Engineer: The site on this bacteriophage protein from Bradyrhizobium is mostly strands, with hydrophobic side chains interspersed among acidic and basic ones. How does a helical minibinder cover the greasy parts without stranding the charges?

The target sequence is MKSDIFTPGHVPISGIVRKLALAAAGTVVVPQGASVVAVYVRSKNANAVTGGIKVGTTLGGTDVLAAGAVAGSALATFFLTNGFPSAVGDRTLYIDAVTAWNSASLDIAVEYVVLV

The starting binder is SAEIKYFIFVAIKMIASGASQEEKNDLLREVKKYVRENFEKVKKQLEKDEEKFYEFLREGLDSAEGKAFRILYMYILFELDDN

Predicted starting complex, target first:
Amino acid sequence: MKSDIFTPGHVPISGIVRKLALAAAGTVVVPQGASVVAVYVRSKNANAVTGGIKVGTTLGGTDVLAAGAVAGSALATFFLTNGFPSAVGDRTLYIDAVTAWNSASLDIAVEYVVLV
Amino acid sequence: SAEIKYFIFVAIKMIASGASQEEKNDLLREVKKYVRENFEKVKKQLEKDEEKFYEFLREGLDSAEGKAFRILYMYILFELDDN
Repeated sequence: MKSDIFTPGHVPISGIVRKLALAAAGTVVVPQGASVVAVYVRSKNANAVTGGIKVGTTLGGTDVLAAGAVAGSALATFFLTNGFPSAVGDRTLYIDAVTAWNSASLDIAVEYVVLV
Repeated sequence: SAEIKYFIFVAIKMIASGASQEEKNDLLREVKKYVRENFEKVKKQLEKDEEKFYEFLREGLDSAEGKAFRILYMYILFELDDN
């Protein structure tokens, strides 16, 4: 098996934070200076999140992801073009359903890049 | 391998907004099958590629192949977490 489609090089620090089986509002923390570049979602049951998910830098906020549609038993990926770095420390990101969780259960990964 | 190339092709369609819900579900099913049938091989490959994954994210952020690799890597990682 070869997965050699990328050329290695020197890049800013990047990382991933994950929340597994999220079924209600939750949080993840990204380090100081992180820009969120993607959100990856795998739905673990047949229930769709009503209105999709939102991700914000404040409780109930949508500035990272406003409405990410997530069908039951499906994959969803959201590539983001906005950076939201914090100069003063680690940053909590708030994840919630826009309307209702509808008994959904999601594995969520938030990908970030830190520029040094 | 032919399996990895197919997975990348489907992921590229997803990025281009051309993938149907059925195609996305097929990707999940095929990744799950591939990981199950090749668990130790896949686990070793991800461990070997972890540093490359992080380095490639920034270099490949805007390319279709870079995005496809990140999608594939993350969904394989989710599947390994289930086991």

Analyst: We can follow that through swaps in the binder, comparing each mutant with the best design so far, the template. All structures and outcomes here are computed, and none is confirmed by experiment.

Engineer: What happens with p.Glu55Asp, p.Glu59Lys and p.Phe78His?

Analyst: The mutant scores below the starting design and has no reliable pose. Binder Glu55 in helix 3 only grazes target Pro8, and loop residue Glu59 has no lasting contact. Phe78 in helix 4, however, lies against target Leu20, Tyr40, Arg42 and Asp107 through Ala109. Smaller, more polar histidine may fill that space poorly, though its effect is not isolated.

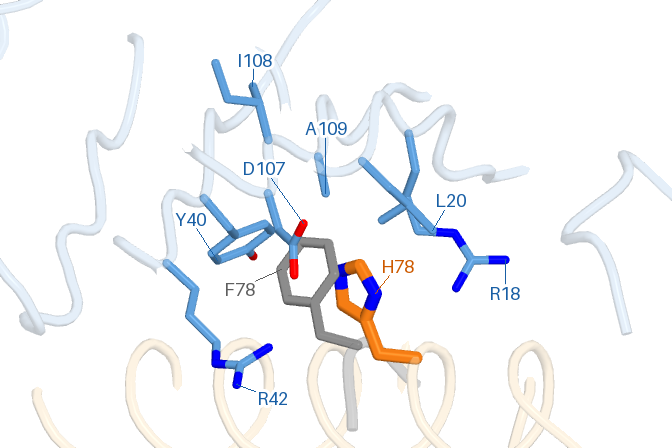
The p.Phe78His swap near target Tyr40, Arg42 and Ala109, with the old side chain gray, the new one orange and target residues blue. Each close-up shows one of several predicted models, with close polar atoms joined by dashes; the discussion ignores those that don't recur across predictions.

Engineer: And p.Leu61Phe, p.Glu65Asp and p.Leu77Tyr?

Analyst: The calculation disfavors them and cannot place the binder with confidence. In the template, loop residue Leu61 touches target Val37, while in helix 4 Leu77 meets target Arg18 and Glu65 has no steady partner. Either aromatic ring might be too bulky.

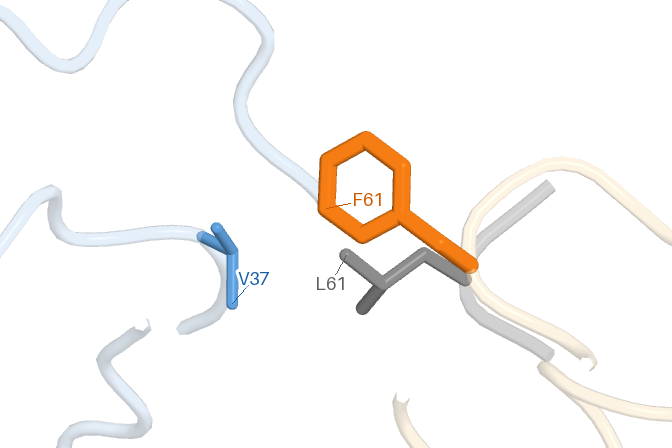
The p.Leu61Phe swap beside target Val37.

Engineer: What about p.Ile15Val, p.Phe53Arg and p.Tyr75Phe?

Analyst: The modelled interface improves, and this becomes the template. In helix 3, Arg53 keeps phenylalanine's contact with target Ile16 and adds a salt bridge to target Glu111. Arginine plausibly suits this spot by offering both a hydrocarbon stem and a charged tip. Binder Phe75 in helix 4 still touches target Leu75 but loses tyrosine's hydrogen bonds to target Thr77 and the backbone of Val41 and Ala76. Position 15 in helix 1 stays out of contact. The pose also shifts, so credit cannot be assigned.

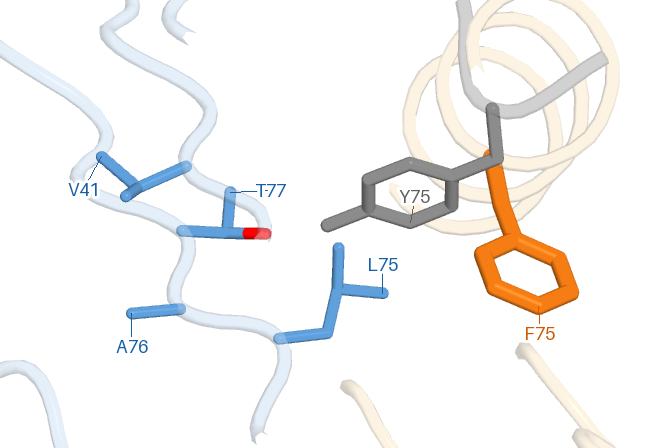
The p.Tyr75Phe swap with target Val41, Leu75, Ala76 and Thr77.

Engineer: How do p.Ile8Leu, p.Lys32Glu and p.Phe39Leu fare?

Analyst: They are favored by the calculation and carried forward. These positions, in helices 1, 2 and 3 respectively, have no steady target contact before or after. Elsewhere, binder Leu27 gains target Leu75, binder Leu28 gains target Ser73, and binder Tyr54 forms a hydrogen bond to the backbone of target Pro12. The effect may be indirect, through how the helices settle.

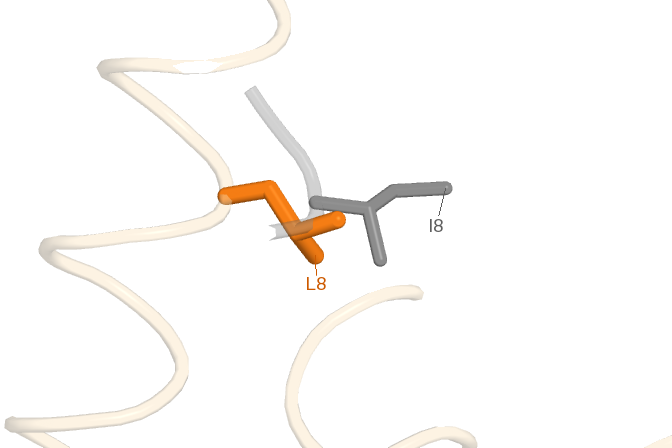
The p.Ile8Leu swap, with no target residue close enough to draw.

Engineer: Take p.Met14Trp, p.Asn25Tyr and p.Glu79Gln.

Analyst: That mutant is inferior by the score. Trp14 in helix 1 touches target Leu75 as methionine does, while Tyr25 in helix 2 loses a faint contact with target Gly72 through Ala74. Neutral Gln79 in helix 4 gives up the salt bridge to target Arg42. Binder Phe78 gains target Leu75, but binder Leu27, Leu28 and Phe75 each lose packing, perhaps because the larger rings disturb the fit.

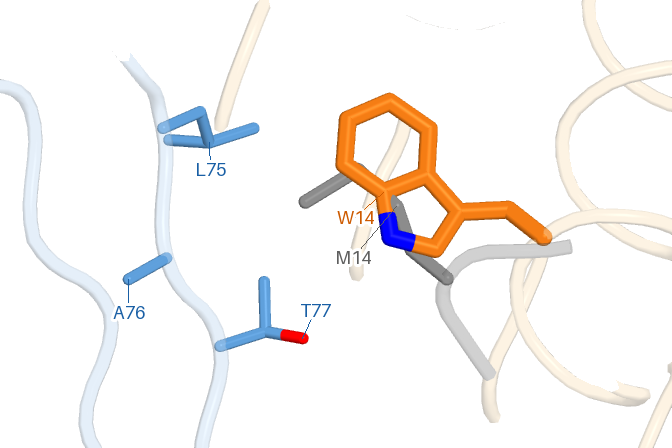
The p.Met14Trp swap near target Leu75, Ala76 and Thr77.

Engineer: What do p.Asn25Leu and p.Met74Tyr do?

Analyst: The modelled interface deteriorates sharply, leaving no dependable pose. Binder Asn25 is peripheral, but Met74 in helix 4 nestles against target Ile16, Tyr40 and Glu111. Methionine's flexible, unbranched chain may fit there in a way a rigid ring cannot.

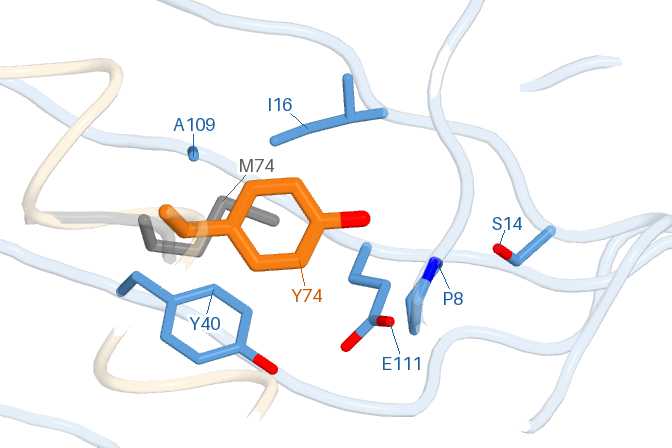
The p.Met74Tyr swap among target Ile16, Tyr40, Ala109 and Glu111.

Engineer: And p.Glu59Phe with p.Phe78Asp?

Analyst: The pair scores far below the template, and its placement is uncertain. Binder Glu59 merely brushes target Lys2. Aspartate at 78 removes the ring's broad packing and would put a negative charge near target Asp107, making it the likelier cause.

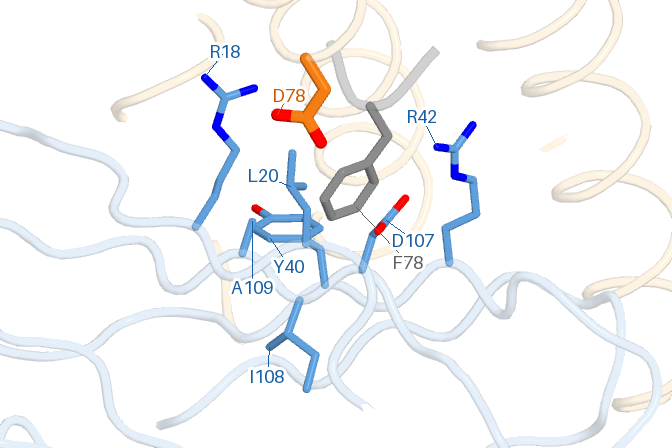
The p.Phe78Asp swap, overlaid on the template's pose, near target Tyr40, Arg42 and Asp107.

Engineer: How about p.Met14Arg, p.Leu28Phe and p.Lys67Leu?

Analyst: They are strongly disfavored, and no trustworthy pose emerges. Binder Met14 and helix 2 residue Leu28 both rest on target Leu75, with Leu28 also reaching target Arg42, Ser73 and Ala74. Lys67 in helix 4 lies on target Phe79. Charge or extra bulk around target Leu75 could be responsible.

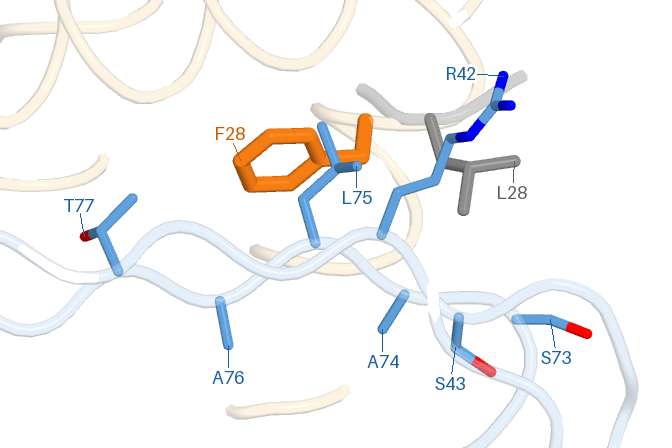
The p.Leu28Phe swap, overlaid on the template's pose, near target Arg42, Ser73, Ala74 and Leu75.

Engineer: What comes of p.Arg58Lys and p.Leu77Tyr?

Analyst: The result is far inferior by the score, with the docking unresolved. Arg58 in helix 3 lies against target Pro12, and lysine keeps its charge but lacks its flat end group. Tyrosine again replaces the leucine facing target Arg18. Both mutants carrying it lose ground, which is suggestive, though neither tests it alone.

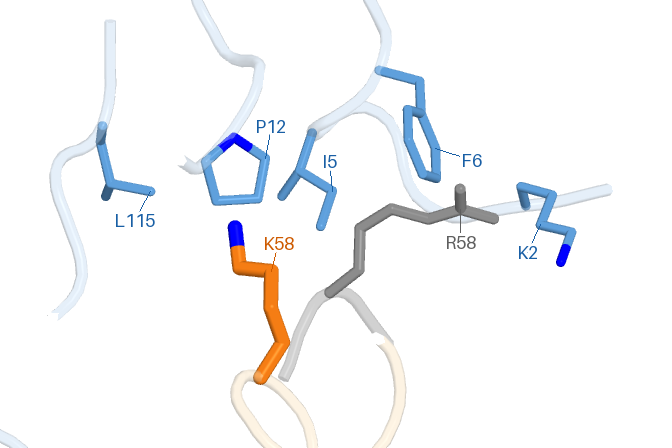
The p.Arg58Lys swap, overlaid on the template's pose, near target Lys2, Phe6 and Pro12.

Engineer: Consider p.Leu77Asp with p.Asp82Gln.

Analyst: The calculation heavily disfavors them and finds no convincing arrangement. An aspartate might pair with target Arg18, but it sacrifices leucine's nonpolar surface. At the end of helix 4, Asp82 forms salt bridges with target Arg42 and Lys44. Glutamine cannot, which may outweigh relieving repulsion from target Asp107.

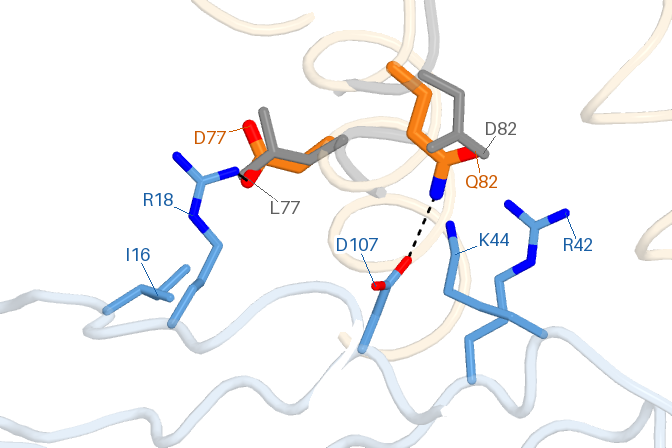
The p.Asp82Gln and p.Leu77Asp swaps with target Arg18, Arg42, Lys44 and Asp107.

Engineer: What about p.Asn25Ser, p.Arg70Glu and p.Phe78Tyr?

Analyst: This mutant falls far below the template and lacks a credible pose. Arg70 in helix 4 lies on target Phe79 and pairs with target Glu111, so glutamate would turn attraction into repulsion. Tyr78 adds a hydroxyl in a closely packed spot, while binder position 25 has little contact to lose.

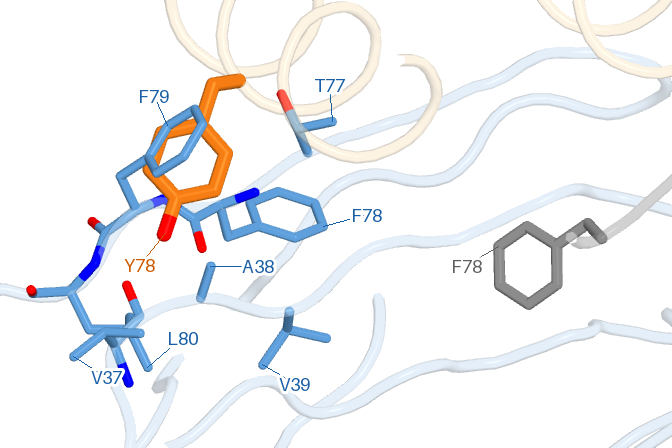
The p.Phe78Tyr swap, overlaid on the template's pose, with target Val37, Ala38, Thr77 and Phe79.

Engineer: And p.Phe78Tyr paired with p.Leu27Met?

Analyst: Again the modelled interface deteriorates greatly, with no settled pose. Binder Arg70 is intact here, which adds to the suspicion that the hydroxyl fits badly. Still, Leu27 in helix 2 touches target Leu75, so its replacement may contribute.

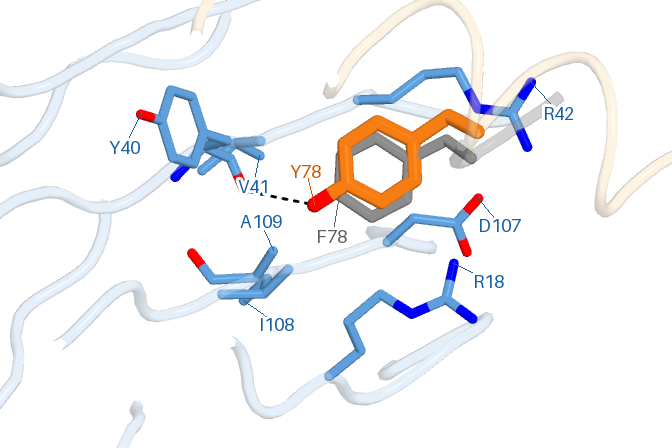
The p.Phe78Tyr swap near target Tyr40, Arg42, Asp107 and Ala109.

Engineer: Where do p.Leu27Arg and p.Arg70Met land?

Analyst: They score far below the template, and the binder's position is unclear. Arg27 would bring charge to target Leu75. Met70 could still cover target Phe79 but cannot form the salt bridge to target Glu111. Both mutants lacking Arg70 fare badly, consistent with that charge mattering.

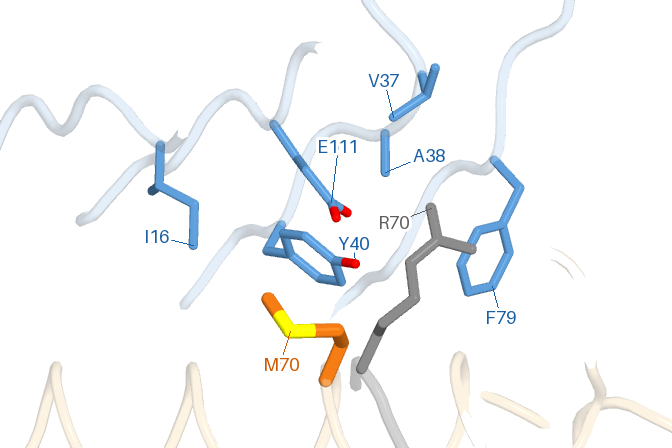
The p.Arg70Met swap near target Tyr40, Phe79 and Glu111.

Engineer: What happens with p.Lys24Leu and p.Leu28Val?

Analyst: The score is essentially unchanged, and the template stays. In helix 2, position 24 loses its faint touch on target Leu75, while the shorter Val28 keeps that residue but no longer reaches target Arg42, Ser73 or Ala74. Binder Gln21 and Asn25 gain hydrogen bonds to the target backbone at Thr77 and Leu75, as binder Leu27, Tyr54 and Phe75 lose contacts. Gains and losses appear to cancel.

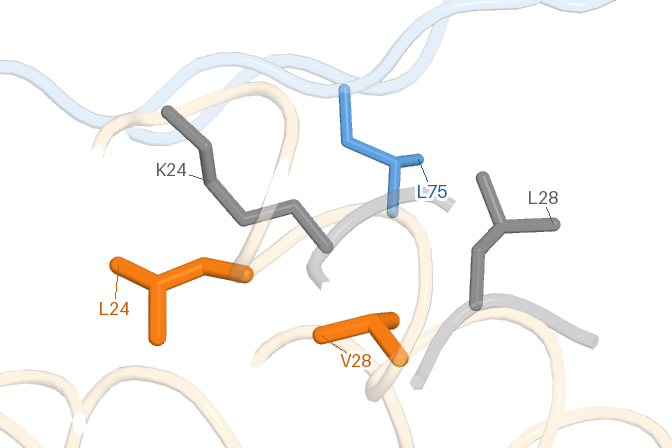
The p.Leu28Val and p.Lys24Leu swaps beside target Leu75, with the old binder overlaid on the new pose.

Engineer: Take p.Glu59Asp, p.Phe75Leu and p.Phe78Tyr.

Analyst: They are far inferior by the score and yield no reliable pose. Binder Glu59 is marginal, but Phe75 covers target Leu75 and Thr77, and leucine offers less surface. The recurring Tyr78 could also account for the drop.

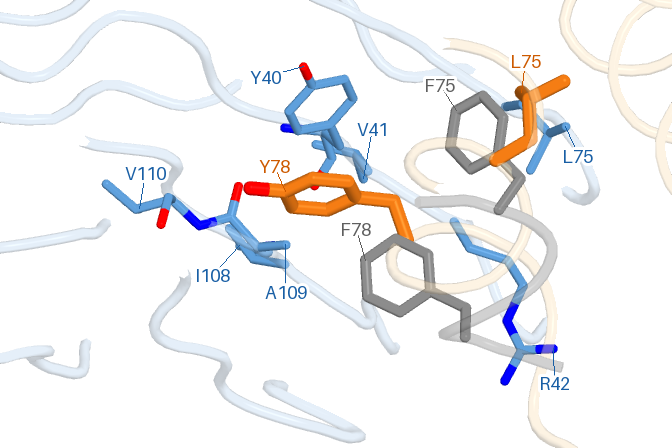
The p.Phe78Tyr and p.Phe75Leu swaps, overlaid on the template's pose, near target Tyr40, Arg42 and Leu75.

Engineer: How about p.Asn25Ala, p.Met74Leu and p.Phe75Leu?

Analyst: The calculation strongly disfavors them, leaving the pose in doubt. Beyond trimming the peripheral Asn25, they reshape neighboring contacts on helix 4. Branched leucine may not follow methionine's path between target Ile16 and Tyr40, and binder position 75 again loses its ring.

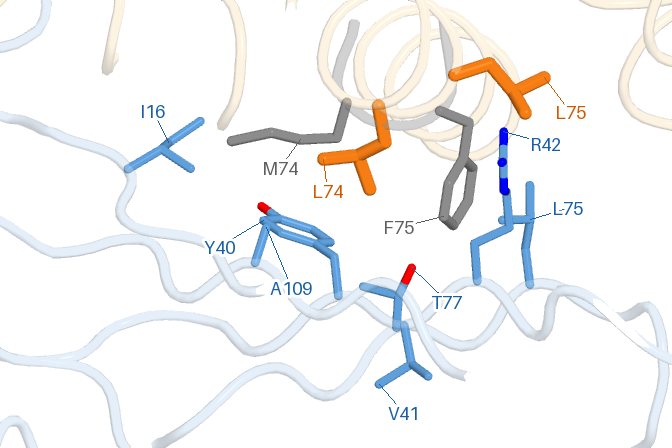
The p.Met74Leu and p.Phe75Leu swaps with target Ile16, Tyr40, Leu75 and Thr77.

Engineer: And p.Leu61Arg with p.Glu79Val?

Analyst: The modelled interface improves greatly, making this the template. Binder Arg61 keeps leucine's contact with target Val37, while Val79 gives up the salt bridge and only skims target Arg42. Binder Glu32 now pairs with that arginine instead, although binder Arg36 brings like charge nearby. Binder Phe78 gains target Leu75, while Leu27, Leu28 and Arg53 each lose a contact. The exchange of acidic partners may help, but the contacts do not explain so large a gain.

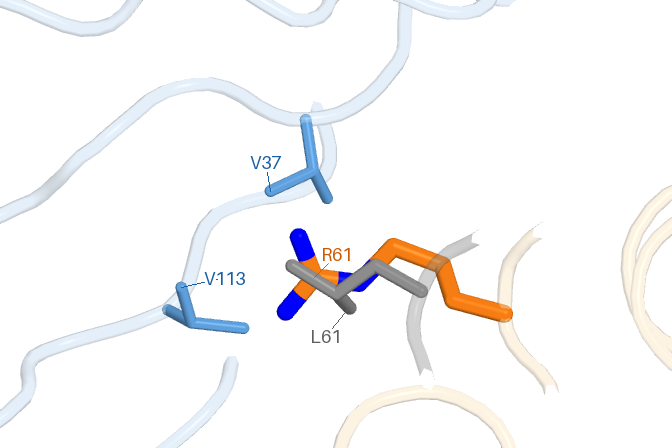
The p.Leu61Arg swap near target Val37 and Val113.

Engineer: What do p.Ala2His, p.Lys5Glu and p.Leu46Met do?

Analyst: The mutant scores far below the template, with no dependable placement. None of these positions, in helices 1 and 3, has a steady target contact, so the interface offers no explanation. An effect on the binder's own fold is possible.

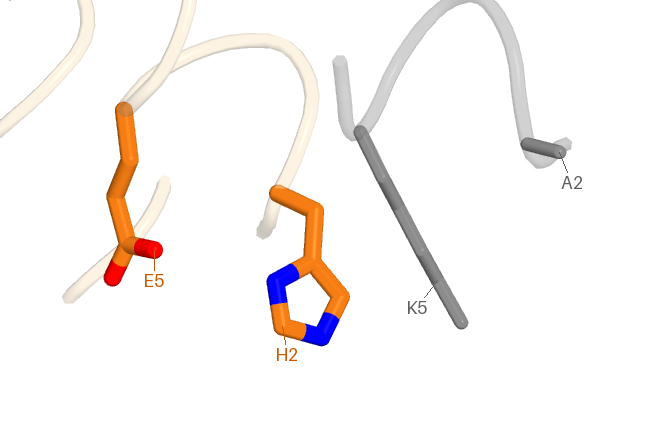
The p.Ala2His and p.Lys5Glu swaps, overlaid on the template's pose, with no target residue close enough to draw.

Engineer: Which design comes out best overall?

Analyst: The one carrying p.Ile8Leu, p.Ile15Val, p.Lys32Glu, p.Phe39Leu, p.Phe53Arg, p.Leu61Arg, p.Tyr75Phe and p.Glu79Val. It scores far above the start, with a confidently predicted interface.

Its sequence is SAEIKYFLFVAIKMVASGASQEEKNDLLREVEKYVRENLEKVKKQLEKDEEKRYEFLREGRDSAEGKAFRILYMFILFVLDDN

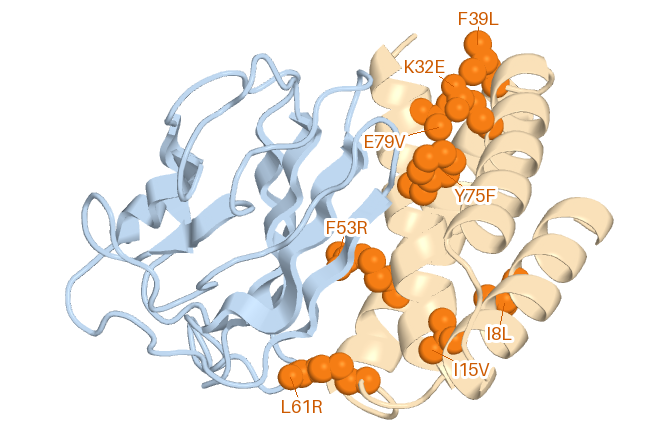
The final complex, with the target pale blue, the binder pale orange and side chains that differ from the start as orange spheres.

Engineer: So what does this target want from a binder?

Analyst: The predictions favor a nonpolar face on helix 4: Phe78 against target Tyr40, Arg42 and Ala109, flexible Met74 over target Ile16 and Tyr40, and Ile71 on target Thr77 and Phe79. Binder Phe75 and Leu28 cover target Leu75, binder Leu77 meets target Arg18, and binder Tyr54 lies along target Pro12 and Ser14.

Around that face, they favor complementary charges: binder Arg53 and Arg70 for target Glu111, binder Asp81 for target Arg18, binder Asp82 for target Arg42 and Lys44, and binder Glu32 for target Arg42. Binder position 79 need not be acidic, and position 61 accepts arginine.

They argue against polar groups at binder position 78, reshaping Met74 or Leu77, shrinking Phe75, and removing the charge of Arg70 or Asp82. Even positions away from the interface can matter. Every mutant combines swaps, so each preference is an inference about predicted binding.